Side-chain replacements in an antibody Fv against thioredoxin

The starting design was an antibody Fv modelled against thioredoxin from Bacteroidota, with loops from both chains gathered around a target tryptophan and the helix that follows it.

Target: MALEITDANFEELVLKSDKPVLIDFWAEWCGPCRMVGPVVEELAKEYDGKAVIGKVNVDLNSGISAKYGIRNIPTLLYFKNGEVVDKQVGVVPKSALAAKLDAQM

Starting design: VH: QVQLVQSGAEVKKPGASVKVSCKAFGYSVTKSYMHWVRQAPGQGLEWVGWINFITDGTRYAQKFQGRVTMTRDTSISTAYMELSRLRSDDTAVYYCARGGPGPLVGVFDYWGQGTMVTVSS VL: DIQMTQSPSSVSASVGDRVTIACQASQSVYNLLNWYQQRPGKAPQLLIYKASTLQSGVPSRFSGSGSGTDFTLTINSLQPEDFATYYCQQEYSYRLTFGGGTKLEIK

Predicted complex (target, then binder):
Amino acid sequence: MALEITDANFEELVLKSDKPVLIDFWAEWCGPCRMVGPVVEELAKEYDGKAVIGKVNVDLNSGISAKYGIRNIPTLLYFKNGEVVDKQVGVVPKSALAAKLDAQM
Amino acid sequence: QVQLVQSGAEVKKPGASVKVSCKAFGYSVTKSYMHWVRQAPGQGLEWVGWINFITDGTRYAQKFQGRVTMTRDTSISTAYMELSRLRSDDTAVYYCARGGPGPLVGVFDYWGQGTMVTVSS
Amino acid sequence: DIQMTQSPSSVSASVGDRVTIACQASQSVYNLLNWYQQRPGKAPQLLIYKASTLQSGVPSRFSGSGSGTDFTLTINSLQPEDFATYYCQQEYSYRLTFGGGTKLEIK
Repeated sequence: MALEITDANFEELVLKSDKPVLIDFWAEWCGPCRMVGPVVEELAKEYDGKAVIGKVNVDLNSGISAKYGIRNIPTLLYFKNGEVVDKQVGVVPKSALAAKLDAQM
Repeated sequence: QVQLVQSGAEVKKPGASVKVSCKAFGYSVTKSYMHWVRQAPGQGLEWVGWINFITDGTRYAQKFQGRVTMTRDTSISTAYMELSRLRSDDTAVYYCARGGPGPLVGVFDYWGQGTMVTVSS
Repeated sequence: DIQMTQSPSSVSASVGDRVTIACQASQSVYNLLNWYQQRPGKAPQLLIYKASTLQSGVPSRFSGSGSGTDFTLTINSLQPEDFATYYCQQEYSYRLTFGGGTKLEIK
């Protein structure tokens, strides 16, 4: 449901999007990421057609991670018109993530 | 039948290094993690760190940072742990343990037999 | 680092008894808590993962419960092979930690 974002498709799916974008930076070894992941999948279903919701595995996509200075995971970046407009680090409730996304509509 | 087989016991002097091997059988290591856990005589379990076979990435417990190096050779399905500048309180049994698949990476479902490392003057 | 505190540190019990072992985390680890059994002279073996899921081949007399910071391992109707040391381990932090262990001895 959430899009798999990679170094190869990032420009097309995120930077060139005409919709708000939320990207979850994660890794398999990250316990907190496993708590956030299901919430991101729920948002992907709820915002289908309204926002682009995606996930970046930082172990497999070092280019994006380096470009945006991802130092801690989970980190969620909000994009609008190709630029980062908001950020959330760590585990937070779904309502907090949704509120930041709604603010970009 | 997953099995982890470790190298034999080692006796070292303070200041030396030791390298313990862990060979995996019965599964593909290329999408797995290997953890190292030690146990001093009469003491509990202490996590040392992990290595990711895909990326060669490592994470170490803080007390071992700077003294431990974990490596792997995927062609022979083997993980290694090297501990340097040994002290007498590094005397312990060192276990390798497989992290489970996907979301179970932090669950140690198979363990090696252990390698006793003795550090004495 | 997340500290894991097990209690009691040791317990004496008889075959057939019910034993409960507690594990407390210094912060929430959600359900990312695993239990291991270590018989004397042997490597540890996985018993329970994600707080309450039994590993394949583990007898149903073992059960786990809890979430957040407080967890319990329960052994119903102890058998002779259950006399061992039990460890909890959290996998929430990237730096994994074990509890200090609980030694279960025959009375």

All structures and binding effects here were predicted by computation, and none was measured. Numbering is sequential along each chain, with H: and L: marking heavy- and light-chain residues and target residues left unprefixed.

H:Y33, H:W50, H:R59 and L:Y94 surrounded the target's W29, while H:V105 lay against E28 and H:T55 against D59. Along the helix, L:Y30, L:L32 and L:Y92 together covered G31, P32 and M35, and both L:E91 and H:P103 hydrogen-bonded to R34. Each variant was made from the best design so far, called the parent sequence.

The first variant was L:E91D + L:Y92F. The glutamate had made a salt bridge and a backbone hydrogen bond with R34. The tyrosine had rested on G31 and P32, bonding to G31 backbone to backbone. The pair appeared to have little effect on predicted binding and was not kept. All these contacts survived, probably because the negative charge and the aromatic ring were both conserved.

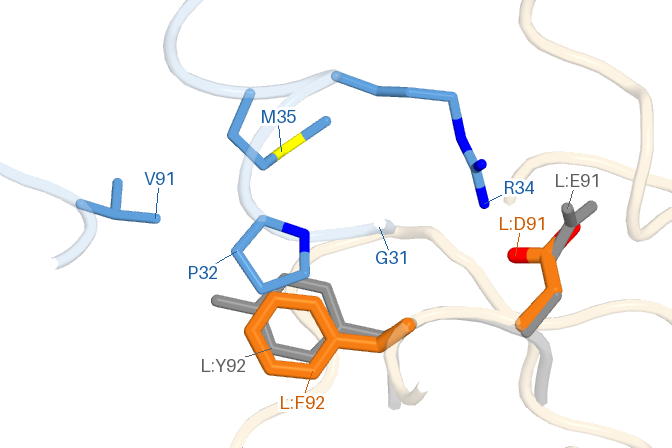
L:E91D + L:Y92F near G31, P32 and R34, with old side chains gray, new ones orange and target residues blue. Only one of the repeated predictions is pictured each time, with dashes for its possible hydrogen bonds; the text counts only contacts that most of the models share.

H:Y33F + L:Y94M replaced two tyrosines that lay against W29. This variant was expected to fall far short of the parent sequence in binding, and it could not be placed reliably on the target. Losing the hydroxyl at H:33, the ring at L:94, or both may have been responsible.

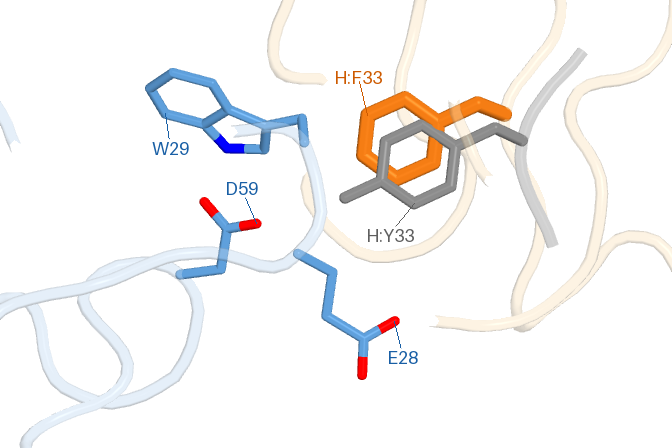
H:Y33F beside E28, W29 and D59.

H:I54E changed a CDR-H2 residue that had no lasting contact with the target. Following this replacement, the complex was predicted to be more stable, and the variant became the parent sequence. The glutamate only grazed the target's L60, and H:T55 lost its contact with D59, so the contacts did not explain the gain.

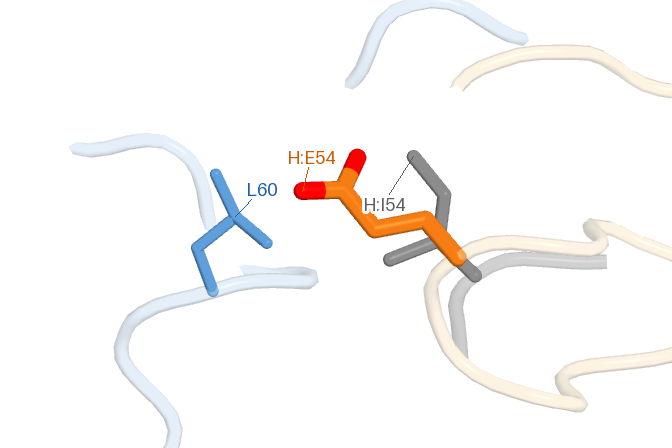
H:I54E near the target's L60.

H:G57L added a side chain where glycine had made no consistent contact. With it, the modelled hold on the target was essentially unchanged, and the parent sequence stayed. The leucine settled against D59 and H:Y33 gained a hydrogen bond to E28, a reminder that extra contacts need not improve a design.

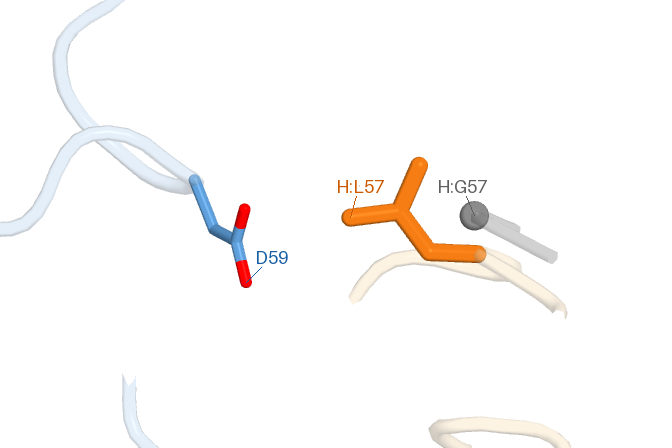
H:G57L beside D59.

H:G102A + L:L32D altered a CDR-H3 glycine that brushed E28 and a CDR-L1 leucine that covered G31 and M35. The pair appeared to impair predicted binding severely, leaving no dependable docked structure. A carboxylate probably suited that nonpolar patch poorly, although the alanine might also have strained its loop.

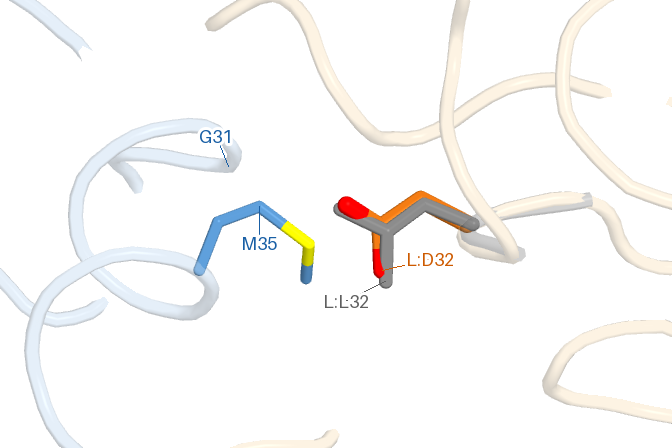
L:L32D overlaid on the parent's pose, with G31 and M35.

In L:Y30W + L:Y92L, the first tyrosine had touched M35, and the second G31 and P32. Given these replacements, the variant was expected to bind far more weakly than the parent sequence. Its position was uncertain, but crowding by tryptophan or loss of the flat ring over P32 were plausible causes.

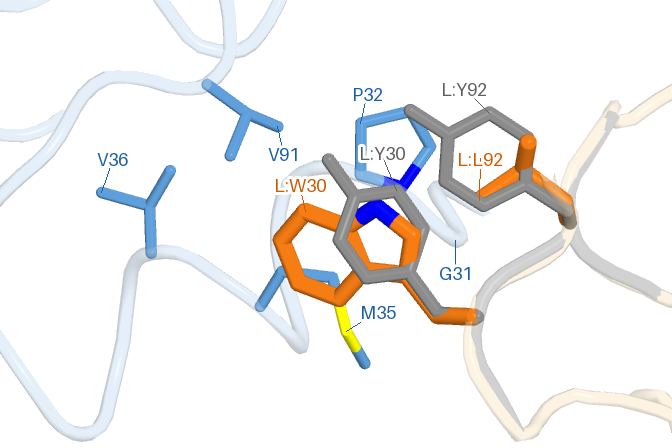
L:Y30W + L:Y92L overlaid on the parent's pose, near G31, P32 and M35.

L:E91R reversed the charge of the residue paired with R34. Following this single replacement, the computed complex was far less stable and had no well-defined arrangement. Since aspartate had been tolerated here, the likely cause was the exchange of a salt bridge for two neighbouring positive charges.

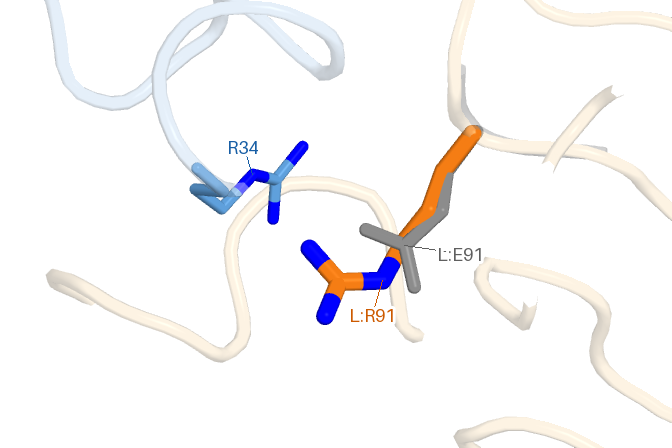
L:E91R overlaid on the parent's pose, beside R34.

H:G106A + L:L32N changed a glycine in light contact with R34 and the leucine over G31 and M35. The predicted hold on the target loosened greatly, and no reliable placement emerged. Even an uncharged polar group may have been a poor substitute for leucine, though the added methyl at H:106 could have contributed.

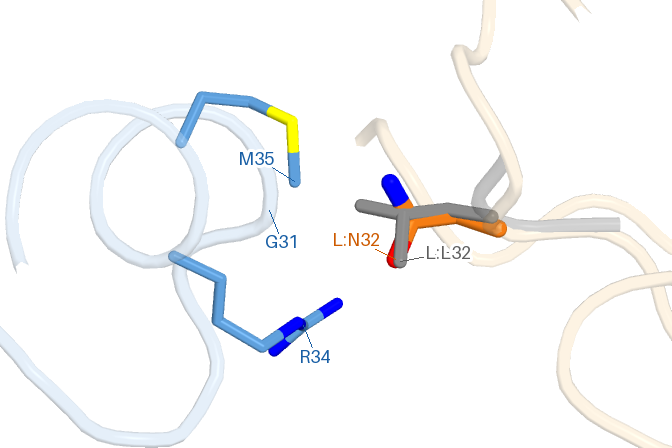
L:L32N with G31, R34 and M35.

H:R59L + L:Y94Q replaced two residues flanking W29. Together they appeared to weaken modelled binding sharply, and the new contacts could not be assigned. Arginine and tyrosine both offer flat surfaces to an indole ring, and removing both may have left W29 poorly enclosed.

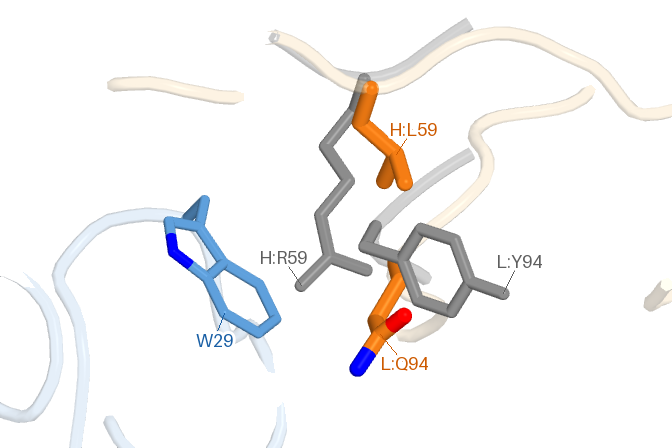
H:R59L + L:Y94Q around W29.

H:G57L + L:Y94E revisited the CDR-H2 glycine, which had no steady partner, and the CDR-L3 tyrosine against W29. This variant was expected to surpass the parent sequence in binding, and both replacements were carried forward. H:L57 met D59, and L:E94 still lay against W29. Because H:G57L alone had made little difference, the gain probably came from the glutamate or from the combination, though the contacts did not show why.

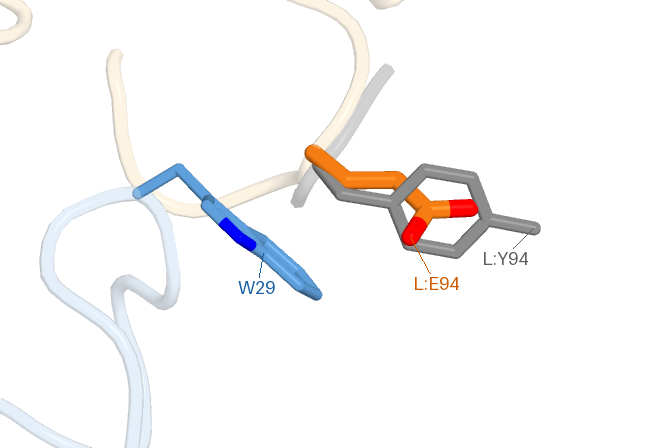
L:Y94E beside W29.

H:W50F + L:Y92W shrank one ring, which had contacted W29, and enlarged another, which had covered G31 and P32. Following these replacements, the complex was predicted to be much less stable, with no trustworthy binding geometry. Both positions remained aromatic, suggesting that ring size or shape mattered in at least one of them.

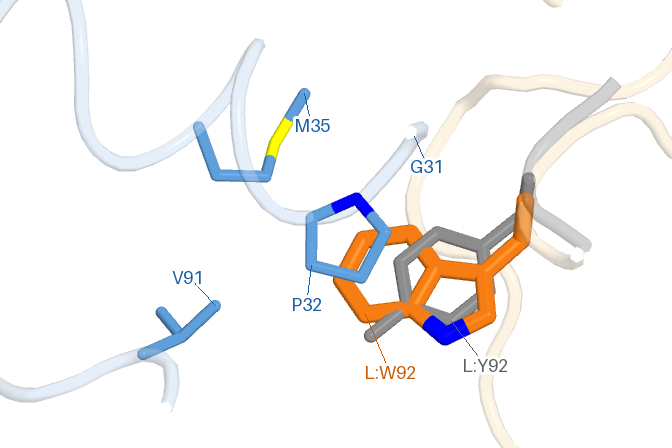
L:Y92W near G31, P32 and M35.

H:R59T + L:Y92I put branched side chains in place of the arginine, by then only skimming W29, and the tyrosine on G31 and P32. The computed hold loosened drastically, and the Fv could not be positioned with confidence. Isoleucine may have fitted poorly against the start of the helix, but its effect could not be separated from that of the threonine.

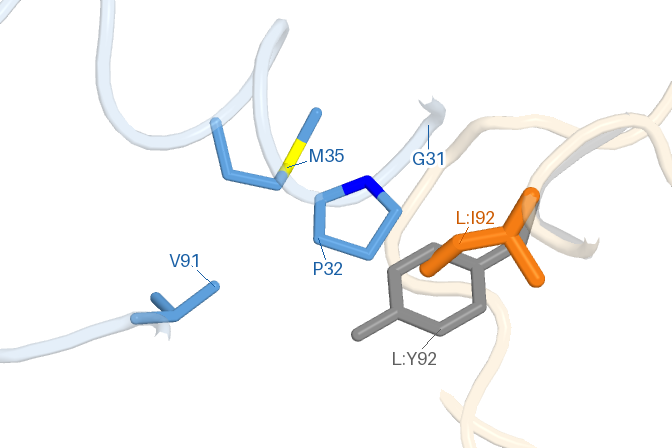
L:Y92I overlaid on the parent's pose, near G31, P32 and M35.

H:Y33K + L:L32D replaced a tyrosine that by then touched and hydrogen-bonded to E28, along with the leucine on G31 and M35. The pair appeared to impair predicted binding greatly and gave no credible docked structure. Lysine could in principle have paired with E28, but any such benefit was not enough. Every variant with a polar residue at L:32 had fared badly, suggesting a need for nonpolar packing there, although that position was never changed alone.

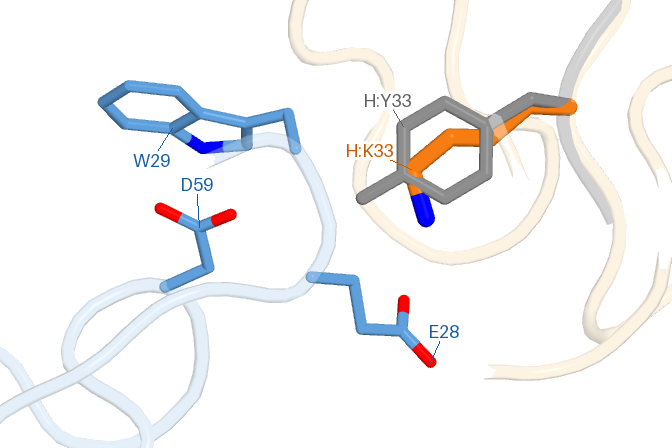
H:Y33K overlaid on the parent's pose, with E28, W29 and D59.

H:L57G + L:E94F removed the leucine resting on D59 and exchanged the glutamate beside W29 for a ring. The variant was expected to fall short of the parent sequence in binding. The glycine lost touch with D59, while both L:F94 and H:Y33 lay against W29. More aromatic contact with W29 apparently did not make up for losing the leucine and glutamate together.

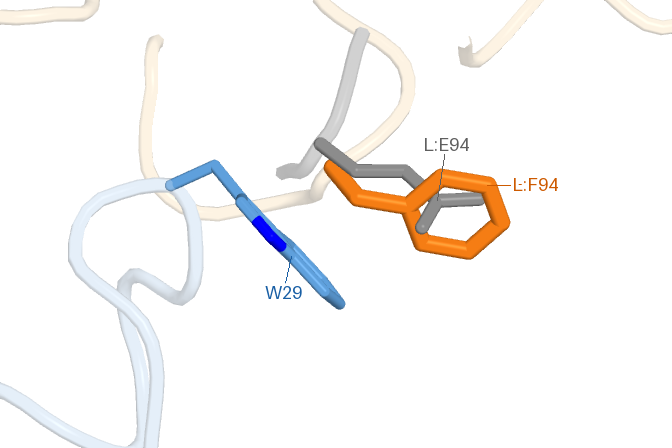
L:E94F beside W29.

L:E91D + L:Y92K shortened the acid paired with R34 and replaced the tyrosine over G31 and P32. Following these replacements, the modelled complex was less stable, so the parent sequence stayed. The aspartate kept both interactions with R34. The lysine retained the backbone bond to G31 and the contact with P32 but no longer packed against G31, and elsewhere H:E54 came close to the like-charged E28. Since L:E91D had been tolerated alongside phenylalanine, the lysine was the likelier cause.

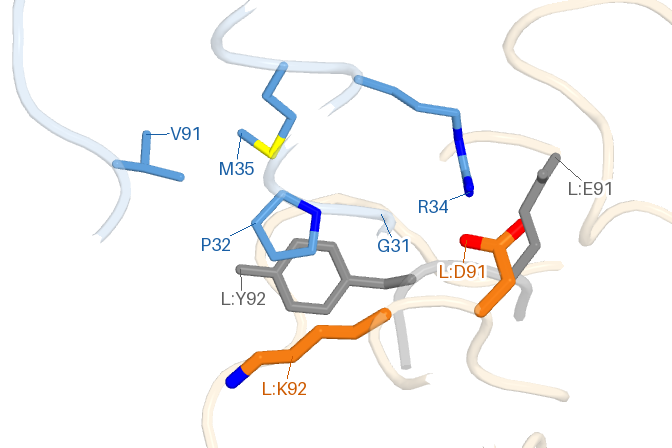
L:E91D + L:Y92K near G31, P32 and R34.

H:Y33N + H:P103W changed the tyrosine engaged with E28 and the CDR-H3 proline that made a backbone hydrogen bond to R34. With this pair, the predicted hold on the target tightened, and both were kept. The Fv shifted, and H:W103 spread across W26, R34, G37 and P38 while H:N33 preserved the hydrogen bond to E28. H:N52 also bonded to E28, H:W50 packed against it and H:V105 met R34, although L:Y92 lost its packing on G31. The broad indole probably suited the surface left open by G37, and the small amide may have made room around E28, but neither replacement was tested alone.

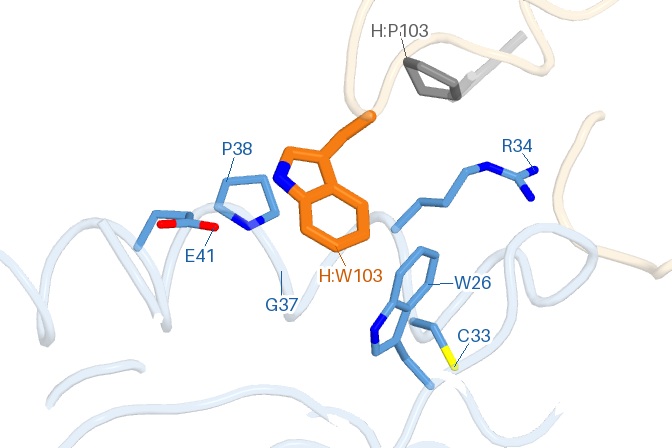
H:P103W among W26, R34, G37 and P38.

That variant was the best overall, carrying H:Y33N + H:I54E + H:G57L + H:P103W + L:Y94E. It was predicted to bind far better than the starting design, with moderate confidence in the modelled interface.

Final design: VH: QVQLVQSGAEVKKPGASVKVSCKAFGYSVTKSNMHWVRQAPGQGLEWVGWINFETDLTRYAQKFQGRVTMTRDTSISTAYMELSRLRSDDTAVYYCARGGPGWLVGVFDYWGQGTMVTVSS VL: DIQMTQSPSSVSASVGDRVTIACQASQSVYNLLNWYQQRPGKAPQLLIYKASTLQSGVPSRFSGSGSGTDFTLTINSLQPEDFATYYCQQEYSERLTFGGGTKLEIK

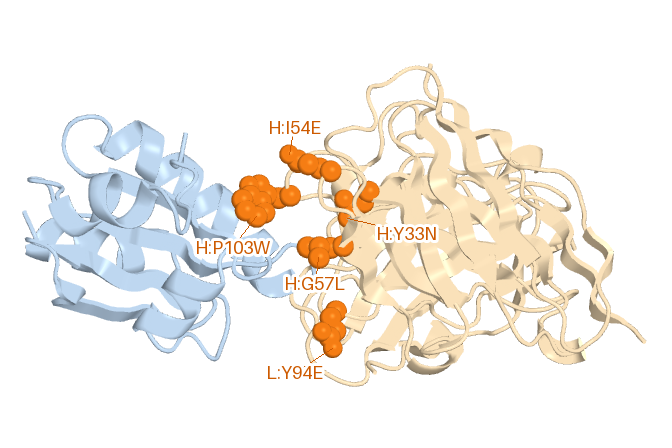
The whole final complex, with the target pale blue, the binder pale orange and side chains that differ from the start as orange spheres.

Along the target's helix, the predictions favored an acid at L:91 for R34, leucine at L:32 for G31 and M35, and a tyrosine-sized ring at L:92 over P32, with its backbone bonded to G31. L:Y30 remained against M35. They also favored tryptophan at H:103, reaching G37 and P38, in combination with a small hydrogen-bonding residue at H:33 for E28. Around W29, the preferred arrangement kept H:W50 and H:R59 and combined glutamate at L:94 with leucine at H:57 against D59. Glutamate at H:54 helped at the rim for no evident reason.

The clearest thing to avoid was a positive charge at L:91. The predictions also disfavored polar residues at L:32, larger or nonaromatic residues at L:92, and smaller side chains at H:50 or H:59, though each of these cautions rested on paired replacements.